Researcher: A leucine in a loop of the target, a C40 family peptidase from Dialister, offers a binder both a greasy side chain and a backbone open to hydrogen bonding.

The target sequence is: MLENKDFTDLLGIPFDKVKCWELVQEVYRRNHVHLPNYDEIPCIGEKYKYTGFAPVKEPSEGDICVYDLLGHGVDHAAVYLGNNMIIHATVPNGVCIERFSRYRPRLKGVYRYGNTRH

The starting nanobody is: QVQLVESGGGLVQAGGSLRLSCAASGSNIRLATMGWYRQAPGKQREVVATSARSGRIIYADSVKGRFTISRDNDKNTVDLQMNNLKPEDTADYYCRAIRLDSEGLTVDYWGQGTQVTVSS

Predicted complex (target, then binder):
Amino acid sequence: MLENKDFTDLLGIPFDKVKCWELVQEVYRRNHVHLPNYDEIPCIGEKYKYTGFAPVKEPSEGDICVYDLLGHGVDHAAVYLGNNMIIHATVPNGVCIERFSRYRPRLKGVYRYGNTRH
Amino acid sequence: QVQLVESGGGLVQAGGSLRLSCAASGSNIRLATMGWYRQAPGKQREVVATSARSGRIIYADSVKGRFTISRDNDKNTVDLQMNNLKPEDTADYYCRAIRLDSEGLTVDYWGQGTQVTVSS
Repeated sequence: MLENKDFTDLLGIPFDKVKCWELVQEVYRRNHVHLPNYDEIPCIGEKYKYTGFAPVKEPSEGDICVYDLLGHGVDHAAVYLGNNMIIHATVPNGVCIERFSRYRPRLKGVYRYGNTRH
Repeated sequence: QVQLVESGGGLVQAGGSLRLSCAASGSNIRLATMGWYRQAPGKQREVVATSARSGRIIYADSVKGRFTISRDNDKNTVDLQMNNLKPEDTADYYCRAIRLDSEGLTVDYWGQGTQVTVSS
């Protein structure tokens, strides 16, 4: 659940300046959660001992969506904003808000932070 | 409905200066992130500078200290002052406006471009 959803100042920031995981970290930081740096896009619900994340079947606001865009394994992450929308950093467009459904064919997992507090 | 028109391009000798201007119509740039991009022949389009509605400004490393982006929300324009120009700055320069539509999705607008040629 995102208390702060105003990201309009981030739109268009080039990928060279803010990569996909860094954008996820910034969305979470604005909501008072500090996510760690990773060498790779994390498979958060796989073999990690990170507390606070659980895999979920369908996205809700604030969930992290991970993708295999290039066919070589998980290589991309976005934050679900609700209403069939994600925010993510992309190479061609920089930071942008797009339809979740556009990227669903490449979706590899959805992960929820703090879902045990429901 | 939104149009972006670039002007100010041309031929200039290395070390010279040019000022590009982008005039917007059909949308108030106060609501948008404005940017300048360039594409040299045979290369991919790259960012030069962006000016977010918040006032955040970002430059490509190759132009820092030489180029200055500025916006004028009252005139609905965004300019790029280019100083100490180098042959490597030769490219088509494009203005970009980024905002959200009424549903909250990103919408892009691009100008037609203006050519900058820097001779040695």

How do they meet?

Modeller: Every structure and binding effect described here is predicted by computation rather than measured. With each chain numbered sequentially, not by an antibody scheme, that leucine is target Leu11. Binder Thr33 in CDR1 hydrogen-bonds to its backbone, while Ile98 and Leu100 in CDR3 rest against it. CDR2 covers target Ile13, Pro14 and Lys17, and CDR3 also runs along the target strand from Cys96 to Arg99. Each mutant is compared with the parent, the best design so far.

Researcher: What does Ile58→Thr do in CDR2?

Modeller: It comes out ahead in the prediction and becomes the parent. Isoleucine lies against target Ile13, Pro14 and Lys17, and threonine keeps the latter two. Meanwhile binder Thr50, Ser54 and Arg56 gain contact with target Pro14, Asp9 and Ile13, respectively. The smaller side chain may let the rest of CDR2 settle closer.

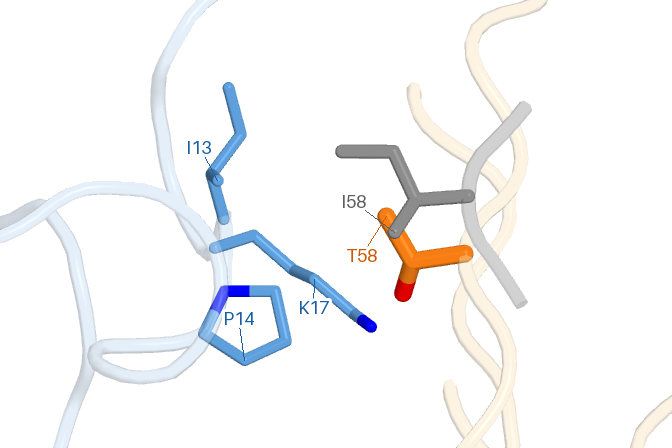
Ile58→Thr is shown with the old side chain in gray, the new in orange, and target Ile13, Pro14 and Lys17 in blue. Here and below, any dashes link polar atoms that lie close in one sampled model; some don't hold up in repeat predictions, and the text doesn't count them.

Researcher: And Ala52→Ser, in the same loop?

Modeller: This mutant is superior by the score, so the serine is carried forward. Both residues only graze target Asp9. A hydroxyl could suit that acidic neighbor, but the contacts do not explain the gain.

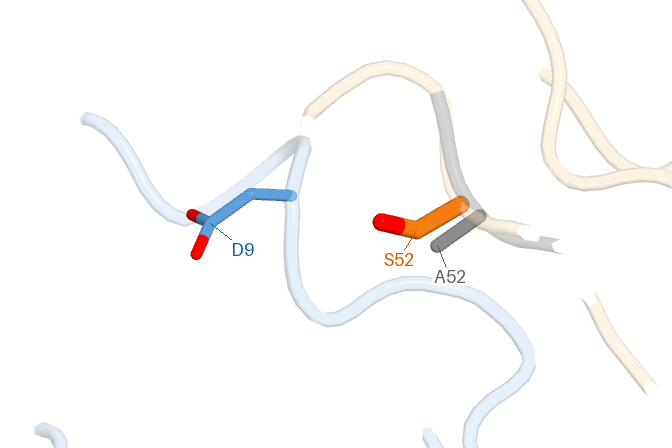
Ala52→Ser is shown beside target Asp9.

Researcher: How does Thr33→Ile fare in CDR1?

Modeller: It is strongly disfavored by the calculation. Isoleucine touches target Leu11 but has no hydroxyl to bond with its backbone. Binder Thr50 and Thr58 also lose target Pro14, and binder Arg56 loses target Ile13. A new bond from binder Arg96 to the backbone of target Asn93 apparently cannot compensate.

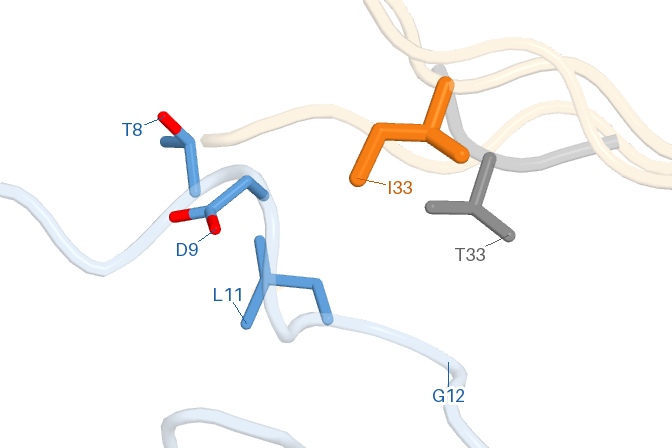
Thr33→Ile is shown with target Thr8, Asp9, Leu11 and Gly12.

Researcher: What about Thr33→Leu?

Modeller: It falls far behind the parent in the prediction. No reliable placement on the target emerges, so there are no new contacts to interpret. Leucine, like isoleucine, cannot make threonine's hydrogen bond to target Leu11, which suggests a shared cause.

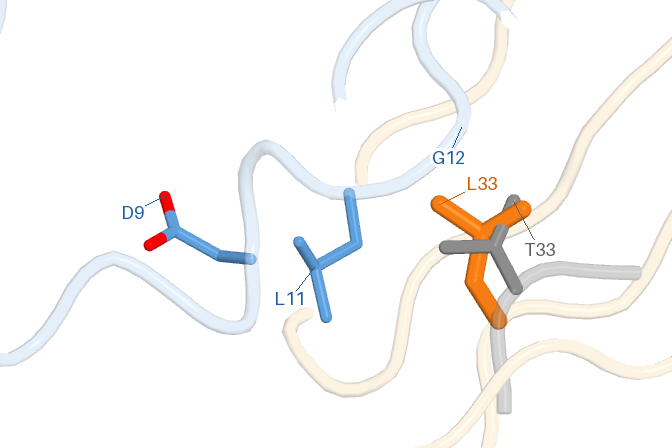
Thr33→Leu is shown with target Asp9, Leu11 and Gly12.

Researcher: What happens with Gly104→Leu in CDR3?

Modeller: The modelled interface deteriorates sharply. Leucine merely brushes target Met85 and Ile97, as glycine does, while binder Leu100 loses its contact with target Ile97. Glycine permits backbone angles that other residues resist, so it may be needed to shape this loop.

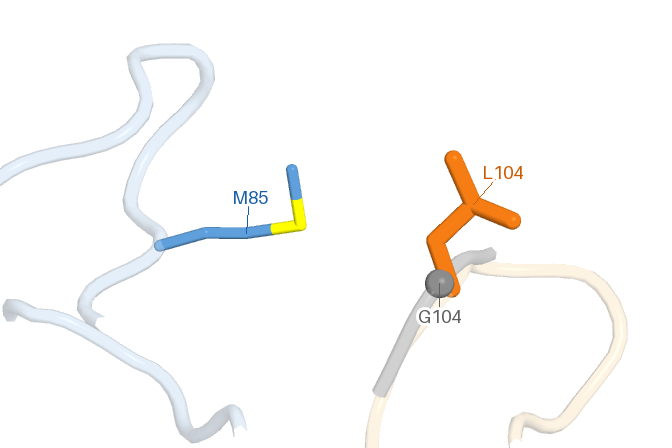
Gly104→Leu is shown near target Met85.

Researcher: And the pair Thr50→Leu/Gly104→Trp?

Modeller: That mutant is far inferior by the score. In the parent, binder Thr50 in CDR2 sits against target Pro14, and binder Gly104 skims target Met85 and Ile97. The mutant has no trustworthy docking arrangement. Added bulk at either position could be responsible, and the pair cannot tell us which.

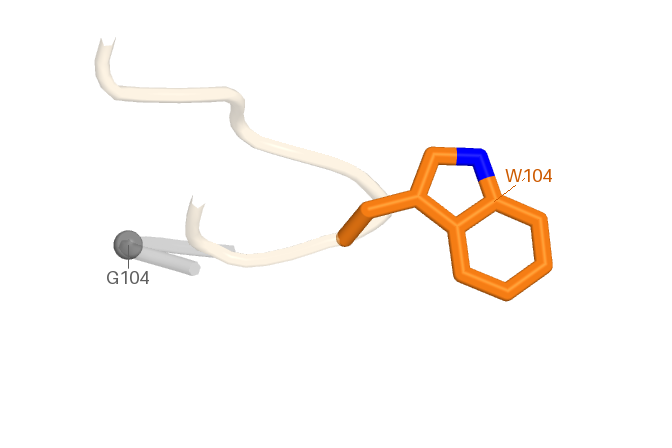
Gly104→Trp is shown with the mutant laid onto the parent's pose and no target residue close enough to draw.

Researcher: What about Ile29→Val/Thr33→Ser, both in CDR1?

Modeller: Together they are expected to enhance affinity greatly, and both enter the parent. Neither residue at binder position 29 holds a steady target contact, while Ser33 keeps the bond to the backbone of target Leu11. Binder Ser52 now meets target Asp9, and binder Ile98 meets target Leu11. Binder Arg96 shifts its hydrogen bond with target Asn93 to that residue's backbone, though binder Leu100 loses target Ile97. Keeping the hydroxyl while shedding a methyl may allow a closer fit, but neither replacement can be credited alone.

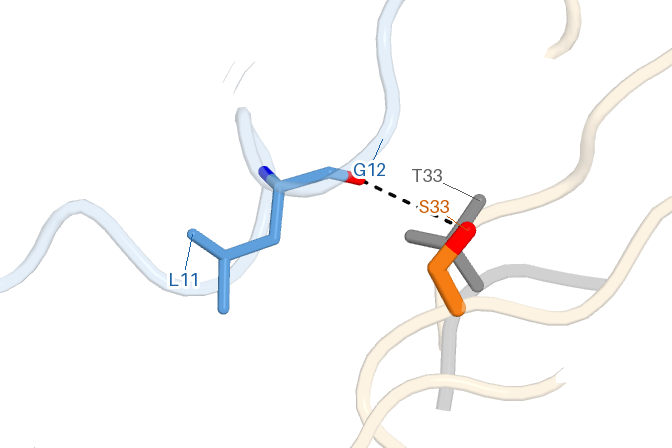
Thr33→Ser is shown with target Leu11 and Gly12.

Researcher: How does Ala32→Tyr do, next door?

Modeller: The calculation disfavors it. Alanine lightly touches target Thr8 and Leu11, whereas tyrosine finds no lasting partner. Binder Leu100 gains target Thr8 and Ile97, but target Asp9 loses both its contact with binder Ser52 and its salt bridge with binder Arg56. Accommodating the ring may pull CDR2 away.

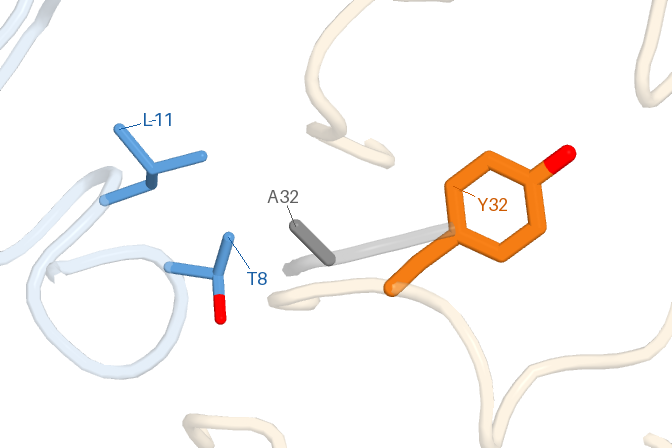
Ala32→Tyr is shown with target Thr8 and Leu11.

Researcher: What does Thr106→Tyr do in CDR3?

Modeller: It is expected to reduce affinity. Threonine nestles among target Leu11, Cys96 and Ile97, bonding to the Ile97 backbone through both its own backbone and its hydroxyl. With tyrosine the nanobody docks differently: the residue bonds to the backbones of target Lys5 and Phe7, touches Leu81 and Ile97, and makes a backbone bond to Asn83. These contacts seem a poor exchange for the original strand pairing.

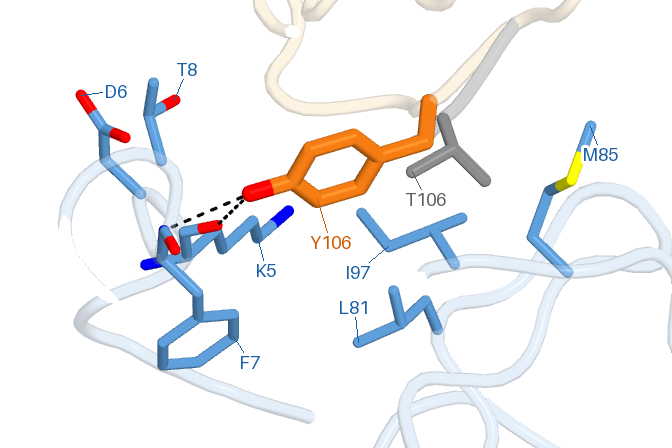
Thr106→Tyr is shown with the parent laid onto the new pose, near target Lys5, Phe7, Leu81 and Ile97.

Researcher: And Thr50→Ser in CDR2?

Modeller: It comes out behind in the prediction. Threonine presses on target Pro14, but serine hardly reaches it or Gly12, and binder Ser33 loses its bond to target Leu11. The threonine methyl probably helps seat the binder against the proline ring.

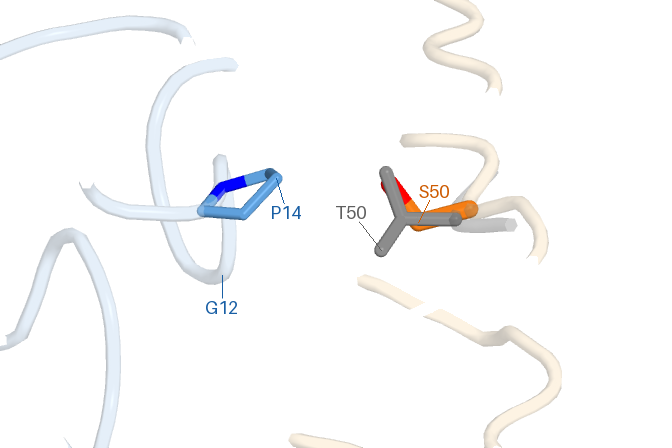
Thr50→Ser is shown with target Gly12 and Pro14.

Researcher: What about Thr50→Ser/Ser52→Val?

Modeller: By the score, this mutant is much inferior to the parent. Binder Val52 still touches target Asp9, but binder Ser50 has no stable contact. Two hydrogen bonds disappear, from binder Ser33 to target Leu11 and from the backbone of binder Tyr59 to target Lys17. The drop exceeds that for Thr50→Ser alone, so valine seems to add a penalty, perhaps by putting a nonpolar group beside a charge.

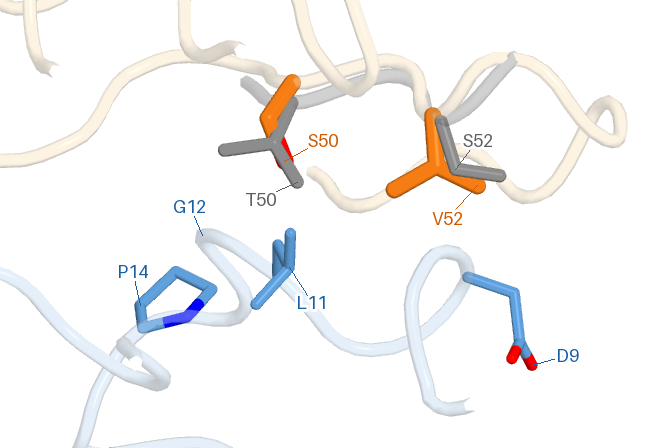
Thr50→Ser/Ser52→Val is shown with target Asp9, Leu11, Gly12 and Pro14.

Researcher: How does Thr50→Tyr/Leu100→Lys compare?

Modeller: The calculation heavily disfavors it. Tyrosine trades target Pro14 for Gly12, Ile13 and a bond to the Leu11 backbone. Lysine, in CDR3, keeps target Leu11 and adds contact and a hydrogen bond with Thr8. Binder Thr58 also loses target Pro14. Uncovering the proline may outweigh the new bonds, though a charge beside target Leu11 could be costly too.

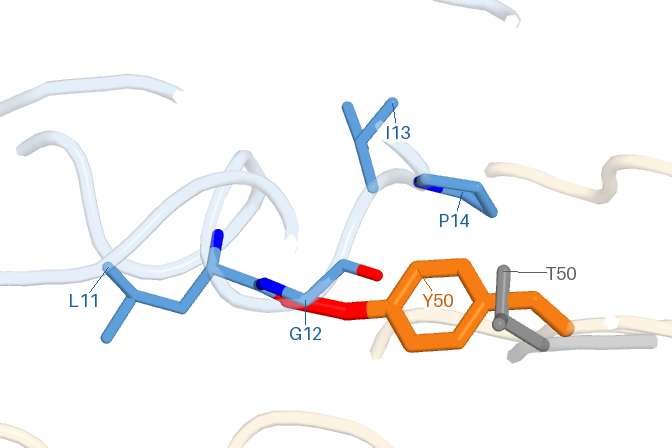
Thr50→Tyr is shown with target Leu11, Gly12, Ile13 and Pro14.

Researcher: What happens with Arg96→Leu in CDR3?

Modeller: The modelled interface deteriorates. Arginine lies against target Asn93 and hydrogen-bonds to its backbone, while leucine makes no persistent contact. This position appears to need reach and a hydrogen-bond donor.

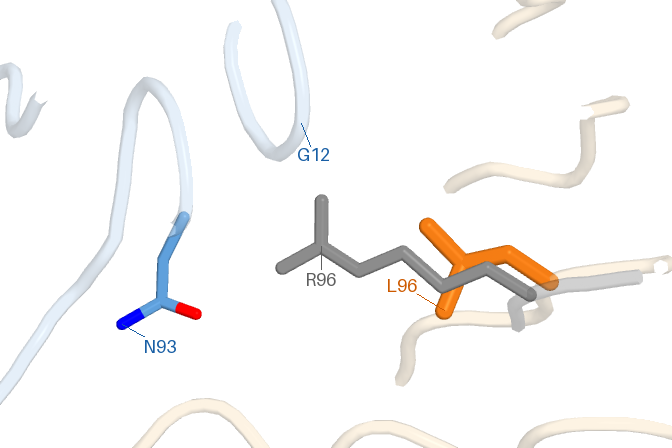
Arg96→Leu is shown with target Gly12 and Asn93.

Researcher: And Ser33→His/Thr106→Val?

Modeller: The pair is expected to reduce affinity substantially. Its position on the target is too uncertain to assign contacts. Both replacements remove hydroxyls that bond to target backbone in the parent, at Leu11 and Ile97 respectively, and histidine adds bulk. Either could account for the result.

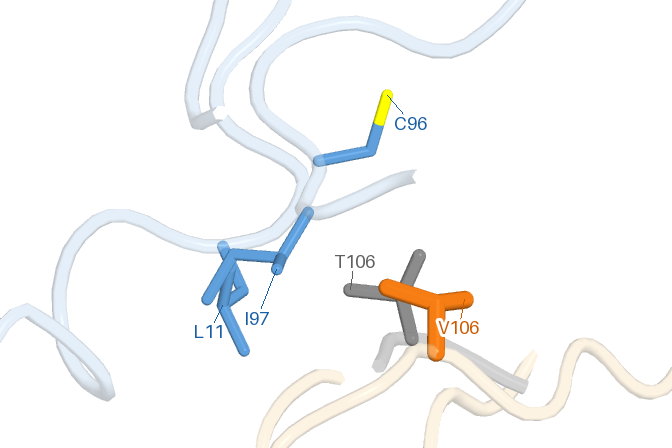
Thr106→Val is shown with the mutant laid onto the parent's pose, beside target Leu11, Cys96 and Ile97.

Researcher: What does Leu105→Trp do in CDR3?

Modeller: It lands far behind in the prediction. Tryptophan retains leucine's contacts with target Met85, Ile97, Glu98 and Arg99 and adds Asn84. However, binder Glu103 loses its salt bridge to target Arg99, binder Thr106 its backbone pairing with target Ile97, and binder Ser33 its bond to target Leu11. The large ring may wedge these polar partners apart.

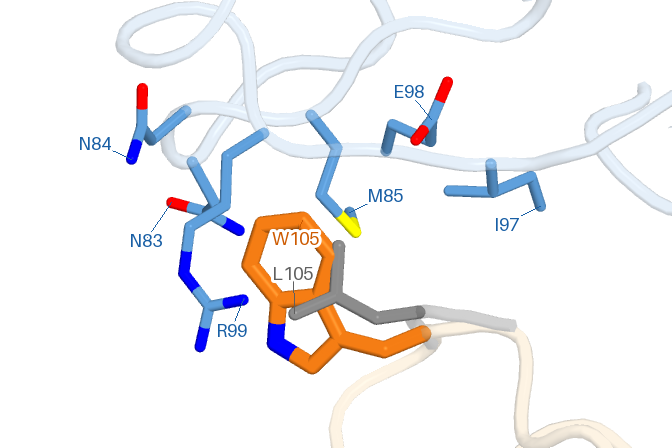
Leu105→Trp is shown with target Asn84, Met85, Ile97, Glu98 and Arg99.

Researcher: What about Tyr59→Arg/Leu105→Phe?

Modeller: This mutant is about level by the score, so the parent stays. Arginine, in CDR2, keeps tyrosine's backbone bond to target Lys17. Phenylalanine reaches the same target residues as tryptophan without those polar losses, although binder Thr50 slips off target Pro14. The smaller ring seems tolerated, at least in this pairing.

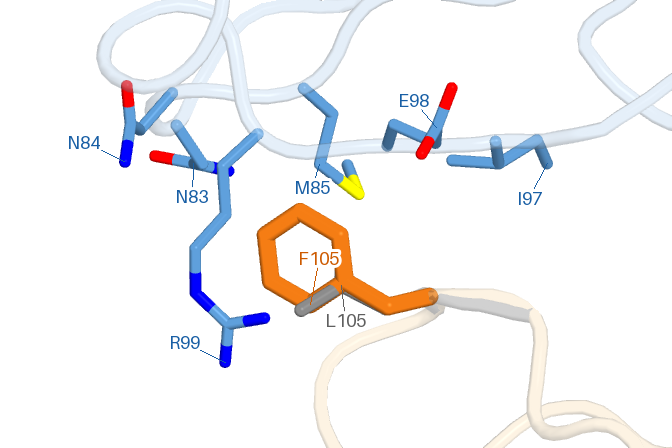
Leu105→Phe is shown with target Asn84, Met85, Ile97, Glu98 and Arg99.

Researcher: And Tyr59→Thr?

Modeller: The prediction is essentially unchanged, and the replacement is not kept. The bond to target Lys17 persists. It uses the binder's backbone, which probably explains why tyrosine, arginine and threonine can all supply it.

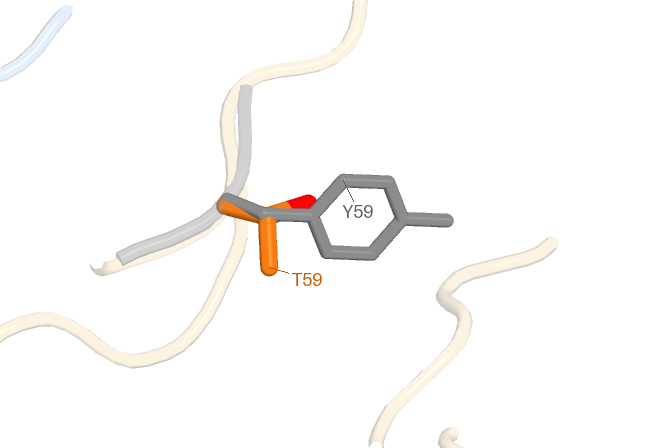
Tyr59→Thr is shown with no target residue close enough to draw.

Researcher: Which design is best overall?

Modeller: The one carrying Ile29→Val/Thr33→Ser/Ala52→Ser/Ile58→Thr. It is far superior to the start by the score, and its interface is predicted with confidence.

Its sequence is: QVQLVESGGGLVQAGGSLRLSCAASGSNVRLASMGWYRQAPGKQREVVATSSRSGRITYADSVKGRFTISRDNDKNTVDLQMNNLKPEDTADYYCRAIRLDSEGLTVDYWGQGTQVTVSS

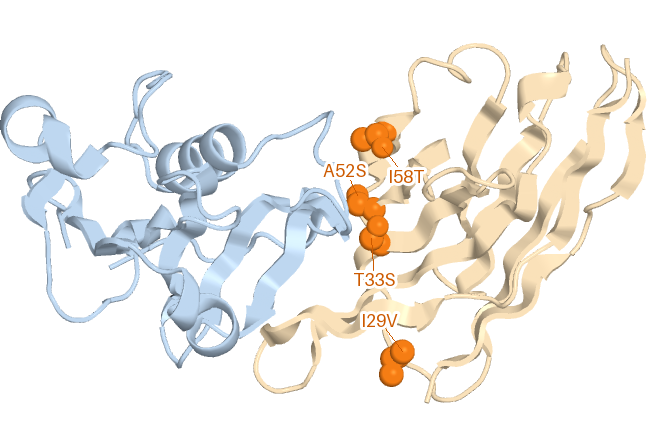
The whole final complex is shown with the target in pale blue, the binder in pale orange, and side chains that differ from the start as orange spheres.

Researcher: What does this target want from a binder?

Modeller: Facing the target stretch from Asp9 to Lys17, the predictions favor small hydroxyl-bearing side chains. Binder Ser33 bonds to the backbone of target Leu11, binder Ser52 sits by target Asp9, and binder Thr50 and Thr58 cover target Pro14, alongside framework Val47. Shrinking has a limit, since position 50 prefers threonine to serine.

In CDR3, they favor keeping Gly104, Arg96 for its reach to target Asn93, and Thr106 for its pairing with target Ile97. Binder position 105 suits leucine, or possibly phenylalanine. The best model also retains nonpolar binder Ile98 and Leu100 against target Leu11, and salt bridges from binder Arg56, Asp61 and Glu103 to target Asp9, Lys17 and Arg99, though no mutant isolates their contributions. Binder position 59 appears permissive.

The predictions argue against nonpolar replacements at binder position 33, tyrosine at 32 or 106, tryptophan at 105, and added bulk at 104 and probably 50. They favor preserving the hydrogen bonds to the target's backbone and the close fit around its proline over adding contacts with larger side chains.